# Reading a minibinder interface on a Shewanella YhcH/YjgK/YiaL family protein

The target is a YhcH/YjgK/YiaL family protein from Shewanella: MILDSLANRHLYSNLHPRLKLALEFVATTDFSQLAKGVHKVDGDKLLAIINEYETKPQDQEMFEVHRRYADVQYVISGHEEFGYLPFHGQDADIAYDSERDFAKFDYEKHQHQAGFMPLNPGVFAIFFPGDMHMAATLDTPVAVRKVVMKVQLED

The starting design is a minibinder of 94 residues: MTLEDVAIYAAAIAILYANFGDSDAERAIESHAEDALDAIEELGKDVDDVTEEDLAEYAKRPVVLPDGSIGVASESVDLEEALELLREYERLRQ

Backbone model:
């Protein structure tokens, strides 16, 4: 997992060409000109999902992992918290779905091993395949506009 | 709002559902479903009366190209699956 200022994005440019493109897309796009929806930046290998929602308390969300896509998450407006813990083979409560690229884990079983951090405008998070994470949480509902870059790391 | 707006939201739902099942995709599907259902209501229609044929001519989707410009997707989407999801979301919000 990476959490850093968007101004520091160049430190991560050599991890993967599509991660570099994803971070530059986030840094240079005028999101006021993009509608909510799914935008294919490089076919199915790099997508931008622009979404609008209200946050929910942590205990109403699940932890999840992906195997095919990395996430680059950036809050455009509003604010939220995300949870993270290292994945090391914990049993999933919802088994991996290879068609939709997810597995899910109960909050109650994993909450004490997780760190929770703010995700605010100006900061990005990267969740690699195998990072257990939970997004879009706060005790009080907050309206959030967020871009999630889905980054396929394998060709 | 128009049938074109409904088609835009339905196509986004179809793409999201076909490729992702994570919480970010679920939130995006819910948000688009709410907008689509609101548009259908505004047109004075019932979601059960909206067909794939009604939406098919509007189901072209803009895409953001690597240079940040807007393109048009040439691929077809499964509008029947999207309509089934919309009907389910309508039942859940009642």
């Amino acid at each position: 997992m990476i959490l850093d200022s968007l101004a520091n994005r160049h430190l991560y440019s050599n991890l993967h060409p599509r991660l570099k493109l994803a971070l530059e897309f986030v840094a240079t796009t005028d999101f006021s000109q993009l509608a909510k929806g799914v935008h294919k930046v490089d076919g199915d290998k790099l997508l931008a999902i622009i979404n609008e929602y209200e946050t929910k308390p942590q205990d109403q969300e699940m932890f999840e992992v992906h195997r095919r896509y990395a996430d680059v998450q950036y809050v455009i407006s509003g604010h939220e918290e995300f949870g993270y813990l290292p994945f090391h083979g914990q049993d999933a409560d919802i088994a991996y779905d290879s068609e939709r690229d997810f597995a899910k884990f109960d909050y109650e079983k994993h909450q004490h091993q997780a760190g929770f951090m703010p995700l605010n405008p100006g900061v990005f998070a990267i969740f690699f395949p195998g990072d257990m994470h939970m997004a879009a949480t706060l005790d009080t509902p907050v309206a959030v506009r967020k871009v999630v870059m889905k980054v396929q790391l394998e060709d | 709002m128009t049938l074109e707006d409904v088609a835009i939201y339905a196509a986004a739902i179809a793409i999201l559902y076909a490729n992702f099942g994570d919480s970010d995709a679920e939130r995006a599907i819910e948000s688009h479903a709410e907008d689509a259902l609101d548009a259908i209501e505004e047109l004075g229609k019932d979601v059960d009366d909206v067909t794939e044929e009604d939406l098919a001519e509007y189901a072209k989707r803009p895409v953001v190209l690597p240079d940040g410009s807007i393109g048009v997707a040439s691929e077809s989407v499964d509008l029947e699956e999207a309509l089934e999801l919309l009907r389910e979301y309508e039942r859940l919000r009642q």

The site lies largely on the target's strands and nearby loops. Binder helix 1 rests against target V38 and I49. The following loop reaches into a region mixing nonpolar side chains, such as target L47, with charged ones, including E64, D71, R100 and K150. Helix 2 passes target N51 and K36, while binder strand 1 lies near target K40.

All structures and outcomes here are computer predictions, with no laboratory measurement behind them. Each round makes substitutions in the parent, the best design so far, and is compared with it.

## Round 1: N19->R

The modelled interface improves, and this variant becomes the parent. At the end of helix 1, asparagine only grazes the target. Arginine packs against target D44 and forms a salt bridge with it, a gain that apparently outweighs the nearby positive charge of target K40.

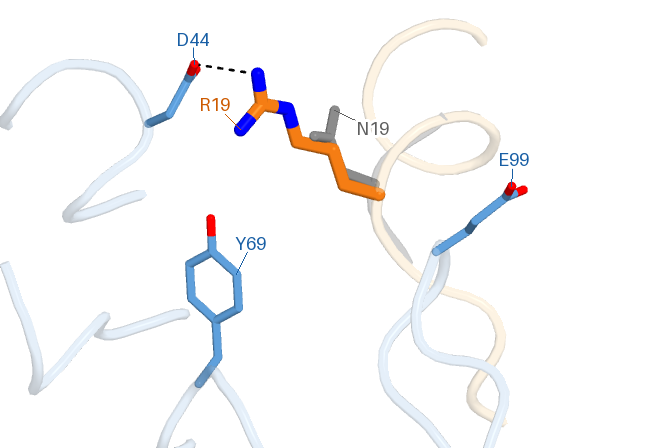
N19->R near target D44, Y69 and E99, with the old side chain gray, the new one orange and target residues blue. Throughout, dashed lines are the polar contacts of just the one model drawn; the text goes by what most predictions agree on, which may be fewer bonds.

## Round 2: D22->K

The modelled interface deteriorates sharply, so the parent stays. In the binder's loop, D22 forms a salt bridge with target K150 and a hydrogen bond with H66. Lysine might seem suited to the acidic target neighbors E64 and D71, but no reliable pose emerges. Pairing with K150 probably matters more than relieving that repulsion.

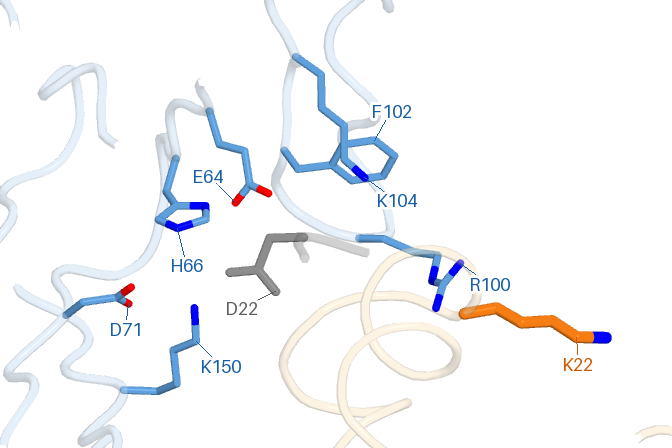
D22->K, overlaid on the parent's pose, near target E64, H66, D71 and K150.

## Round 3: A12->Q and D24->S

Together these improve the modelled interface, and both are carried forward. In helix 1, A12 merely packs against target G37 and V38, whereas glutamine hydrogen-bonds to the V38 backbone. In helix 2, serine gives up the aspartate's bonds to target K146 and Q73, but escapes repulsion from D71 and makes a backbone hydrogen bond to N51. Either substitution could account for the gain.

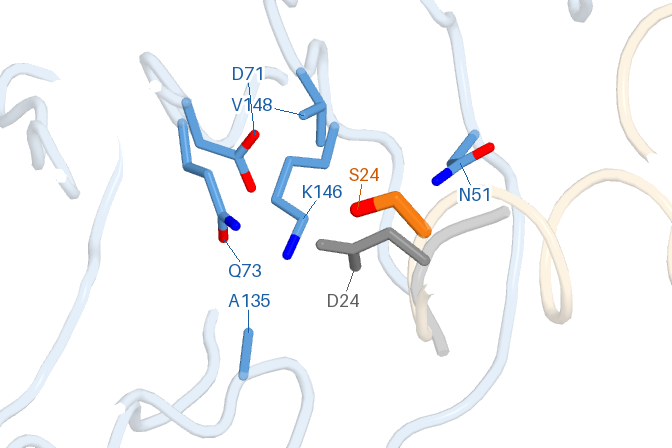
D24->S near target N51, D71, Q73, K146 and V148.

## Round 4: E30->L

A large deterioration of the modelled interface follows, and E30 is retained. This helix 2 glutamate has no consistent contact with the target, yet the leucine variant cannot be placed reliably. The contacts do not explain the result.

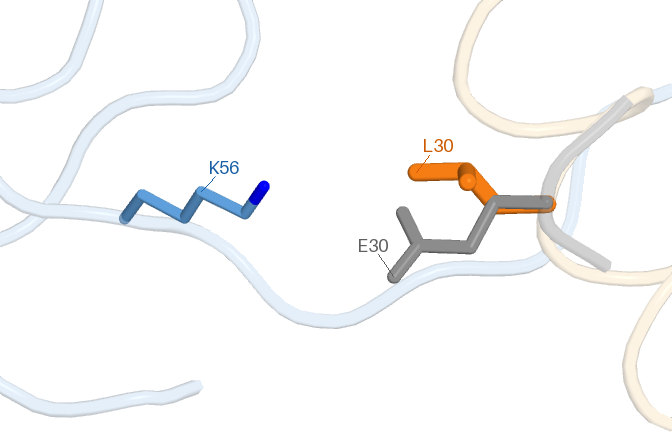
E30->L, overlaid on the parent's pose, near target K56.

## Round 5: R19->H and G21->T

The modelled interface deteriorates badly, and neither substitution is kept. Histidine loses the salt bridge to target D44. In the loop, threonine touches target R100 and F102, but the backbone hydrogen bonds that G21 makes to R100 and K104 disappear. Either loss could be responsible.

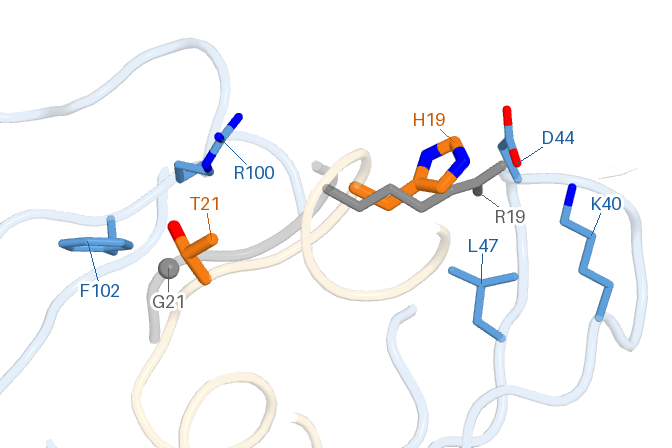
R19->H and G21->T near target D44, R100 and F102.

## Round 6: F20->E and D22->Y

This pair makes the modelled interface deteriorate steeply and is dropped. The parent's F20, in the loop, packs against target L47, I49, Y69 and K150, while D22 pairs with K150. The variant has no dependable pose. Placing charge on a largely nonpolar patch and removing a salt bridge are both plausible causes.

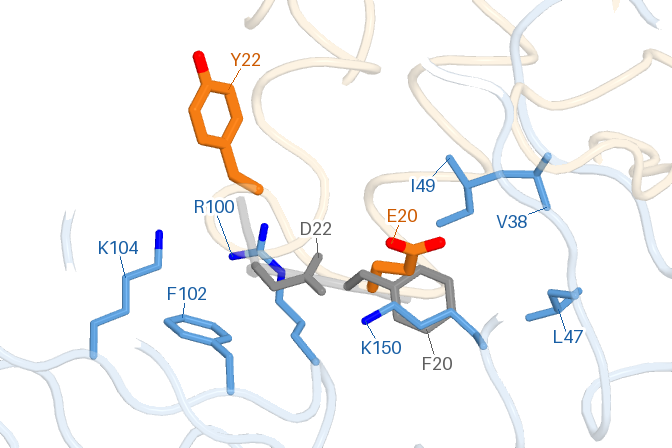
F20->E and D22->Y, overlaid on the parent's pose, near target L47, I49 and K150.

## Round 7: Q12->E

The modelled interface deteriorates, leaving the parent unchanged. Glutamate only brushes target K36, G37 and V38, and the hydrogen bond to the V38 backbone is gone. The two side chains are similar in shape, so the likely difference is that glutamine's amide can donate a hydrogen bond and a carboxylate cannot.

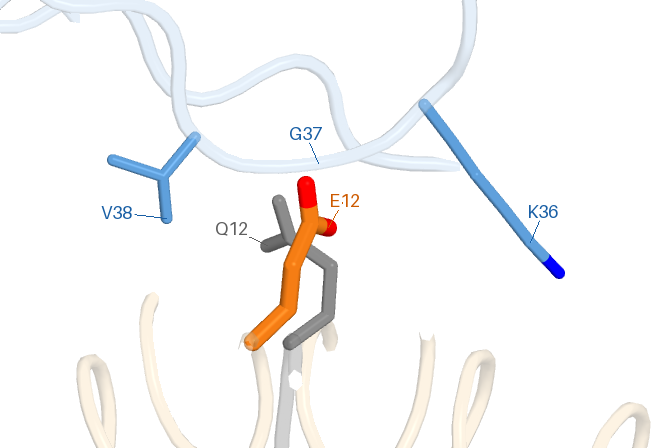
Q12->E beside target K36, G37 and V38.

## Round 8: Q12->W

Here the modelled interface deteriorates severely, and Q12 stays. Tryptophan packs on target V38 without bonding to its backbone, and binder E75 loses its salt bridge to target K40. A bulky ring seems a poor replacement for a flexible, well-placed amide.

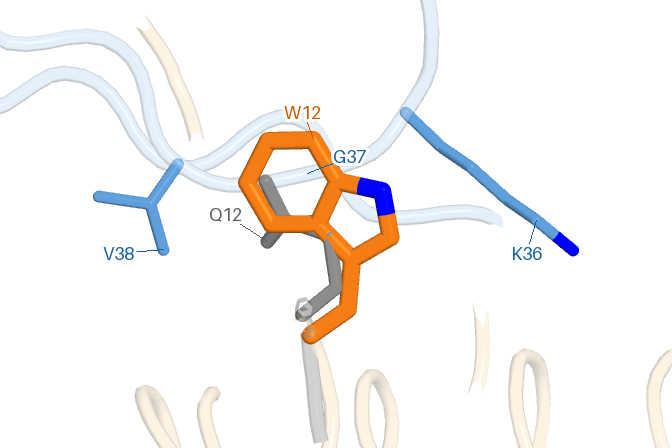
Q12->W beside target K36, G37 and V38.

## Round 9: H32->D

The modelled interface improves, giving a new parent. In helix 2, histidine packs against target K36, whereas aspartate only skims G37. Elsewhere, binder Q12, I15 and Y17 gain contacts with target V38, K40 and R100, respectively, while F20 loses some. With no salt bridge from D32, the benefit may be indirect.

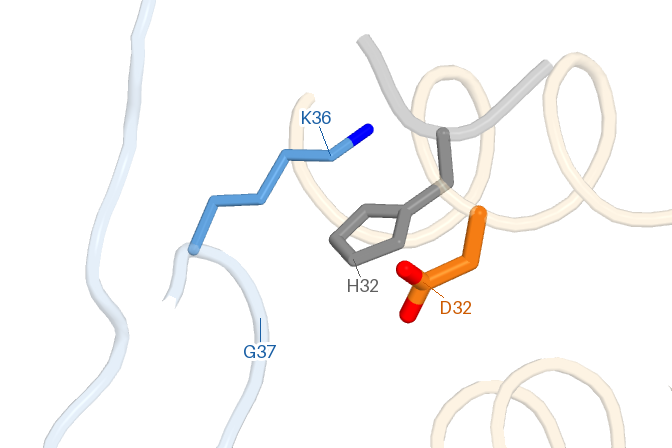
H32->D near target K36 and G37.

## Round 10: S31->A

With alanine, the modelled interface deteriorates greatly, so serine remains. The helix 2 residue S31 hydrogen-bonds to target K36, which alanine's methyl group cannot do. The binder shifts, and its Q12 loses hold of target V38. One small hydroxyl appears to help position the whole binder.

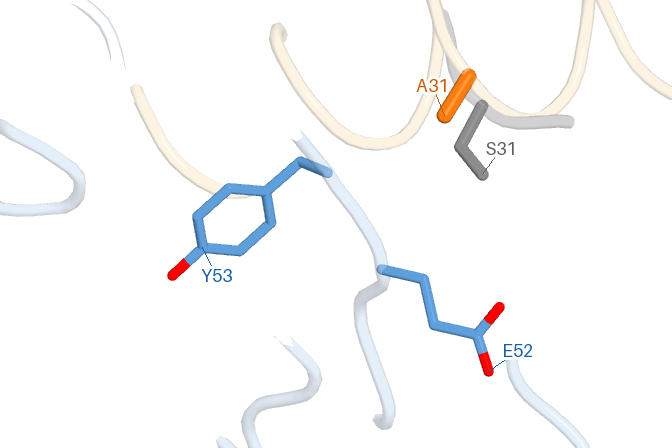
S31->A near target E52 and Y53, with the parent overlaid on the new pose.

## Round 11: L16->F

The modelled interface deteriorates markedly, and the variant is discarded. From helix 1, L16 packs against target V38 and I49. Phenylalanine is also hydrophobic but yields no trustworthy pose, suggesting that its larger, flat ring does not fit there.

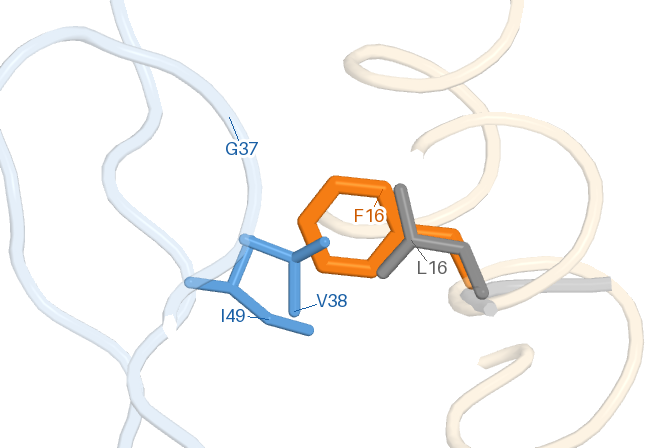
L16->F, overlaid on the parent's pose, near target G37, V38 and I49.

## Round 12: P62->E

The modelled interface is essentially unchanged, and the parent keeps proline. P62, in strand 1, makes no persistent target contact. Glutamate packs against and hydrogen-bonds to target H39, and its backbone bonds to that of K40. Added contacts do not guarantee a better prediction.

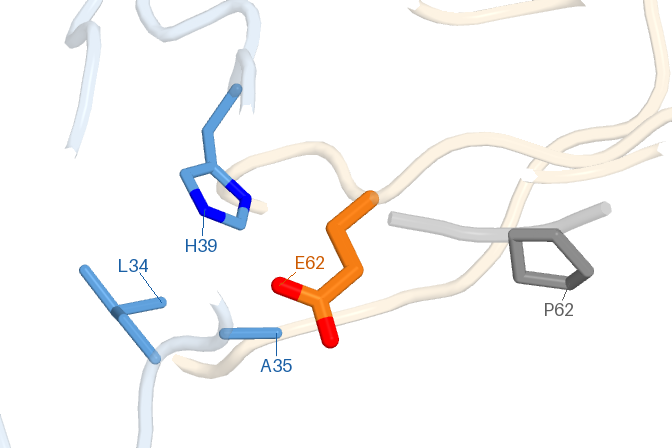
P62->E near target L34, A35 and H39, with the parent overlaid on the new pose.

## Round 13: R19->Y and F20->Q

These deteriorate the modelled interface and are set aside. Tyrosine replaces the salt bridge to target D44 with a hydrogen bond and packs on L47 and Y69, which binder F20 previously covered. Glutamine hardly reaches the target, and binder G21 loses its backbone bond to target R100. The new ring may partly stand in for the old, though the two effects cannot be separated.

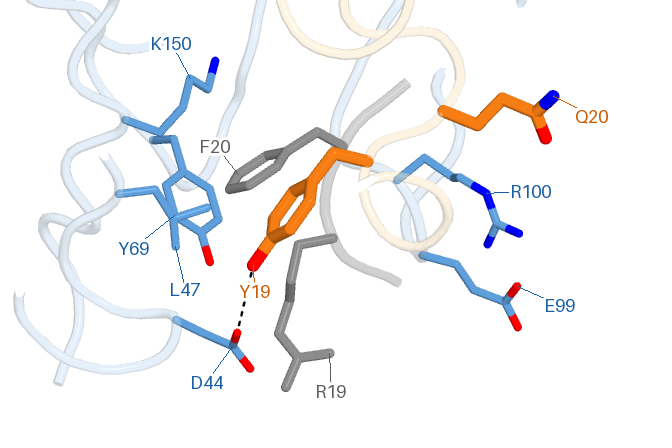
R19->Y and F20->Q near target D44, L47, Y69 and R100.

## Round 14: G21->V and P66->Y

The result is a heavy deterioration of the modelled interface, so the parent stands. G21 bonds backbone to backbone with target R100, while P66, in another binder loop, has no stable contact. No reliable pose is found. Valine may prevent a backbone shape that glycine allows, but tyrosine could also be at fault.

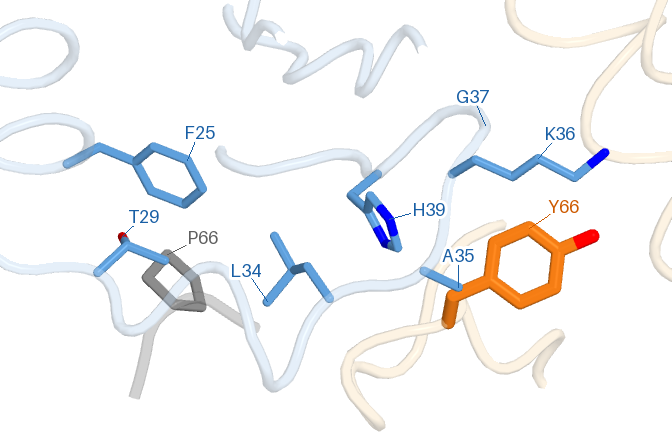
P66->Y, overlaid on the parent's pose, near target F25, L34 and H39.

## Round 15: F20->Y

The modelled interface deteriorates sharply, and F20 is kept. Tyrosine still packs on target L47 and K150, but trades Y69 for I49. The pose shifts, separating binder Q12 from target V38 and binder I15 from target K40. The added hydroxyl seems hard to accommodate in this patch.

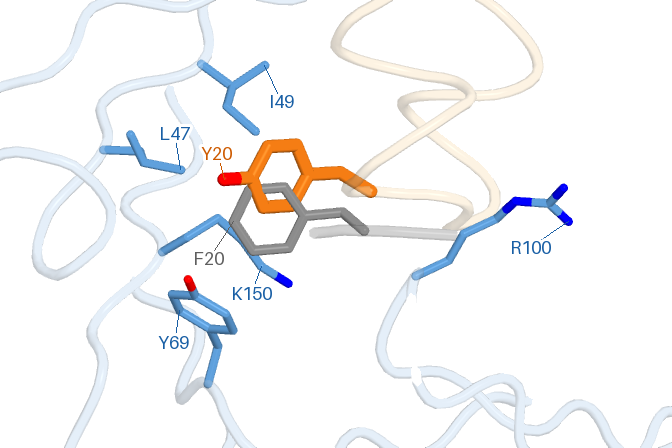
F20->Y among target L47, I49, Y69 and K150.

## Round 16: S24->V

Valine causes a large deterioration of the modelled interface and is not adopted. S24 packs on target V148 and makes a backbone hydrogen bond to N51. Valine retains only glancing contact, and the binder moves. A branched, nonpolar side chain probably suits this partly polar spot poorly.

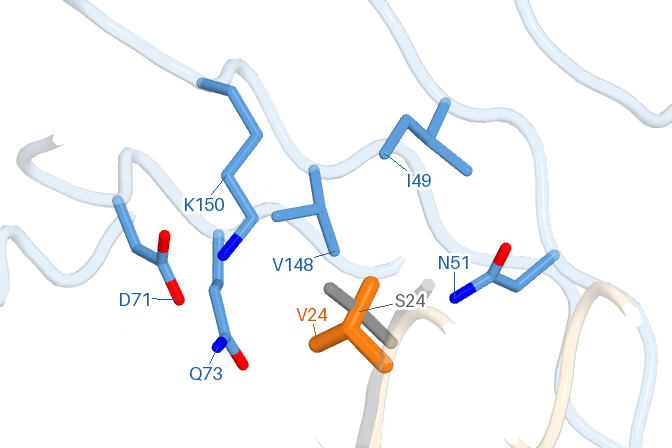
S24->V near target N51, D71, Q73 and V148.

## Round 17: R61->I

The modelled interface improves, and the variant takes over as parent. In strand 1, arginine makes no lasting target contact, whereas isoleucine packs against target K40. Binder P62 and V64 also gain backbone hydrogen bonds with K40. Isoleucine favors strand conformations and removes a positive charge near the lysine, both of which may help the backbones pair.

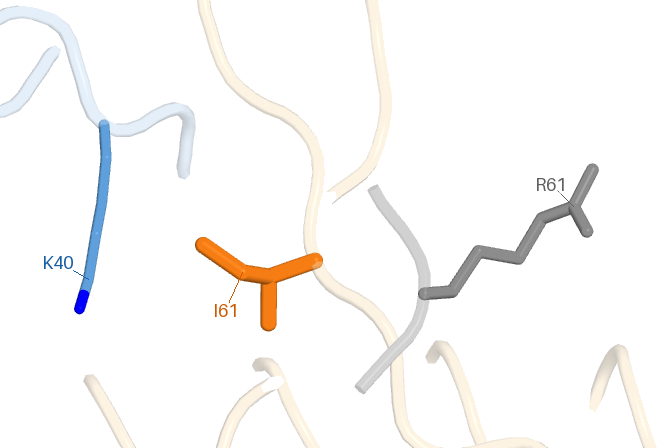
R61->I beside target K40, with the parent overlaid on the new pose.

## Round 18: F20->P

The modelled interface deteriorates greatly, and the parent is retained. Proline touches target Y69 but loses the packing on L47 and K150 and the backbone hydrogen bond to R100. The pose shifts too. Its small ring probably cannot fill the patch, and it restricts the loop's backbone.

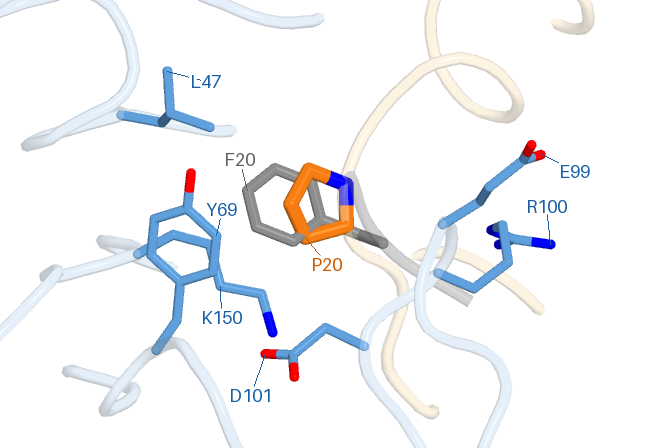
F20->P near target L47, Y69, R100 and K150.

## The final design

The best design comes from round 17 and carries A12->Q, N19->R, D24->S, H32->D and R61->I. Its modelled interface is confidently predicted and much improved over the start.

Its sequence is: MTLEDVAIYAAQIAILYARFGDSSAERAIESDAEDALDAIEELGKDVDDVTEEDLAEYAKIPVVLPDGSIGVASESVDLEEALELLREYERLRQ

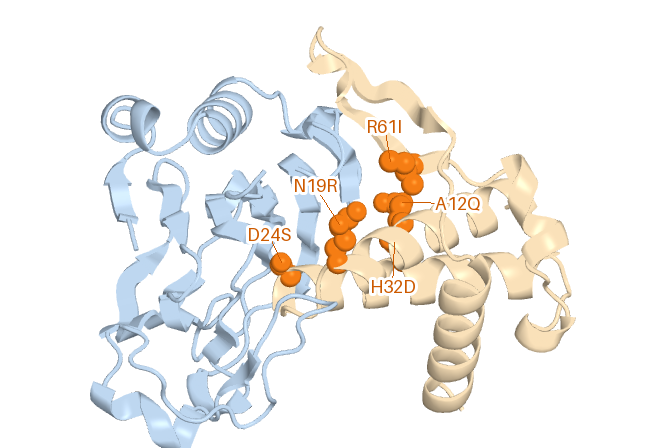
The final complex, with the target pale blue, the binder pale orange and side chains that differ from the start as orange spheres.

## What this target wants from a binder

The predictions favor a closely fitted hydrophobic center, with binder L16 against target V38 and I49, and binder F20 against target L47, Y69 and K150. Even similar residues, phenylalanine at 16 or tyrosine at 20, fare badly.

Around that center they favor specific polar partners: binder Q12 for the target's V38 backbone, R19 for target D44, D22 for target K150 and S31 for target K36. Serine is preferred to valine at binder position 24. Glycine at 21, bonded to the backbone of target R100, is the cautious choice, although it is never substituted alone.

At the edges, the models prefer aspartate to histidine at binder position 32, and isoleucine at 61, where strand 1 pairs with target K40. They disfavor an acid or bulky ring at 12, a positive charge at 22, loss of the hydroxyl at 31, and leucine at 30, even though that position makes no regular contact with the target.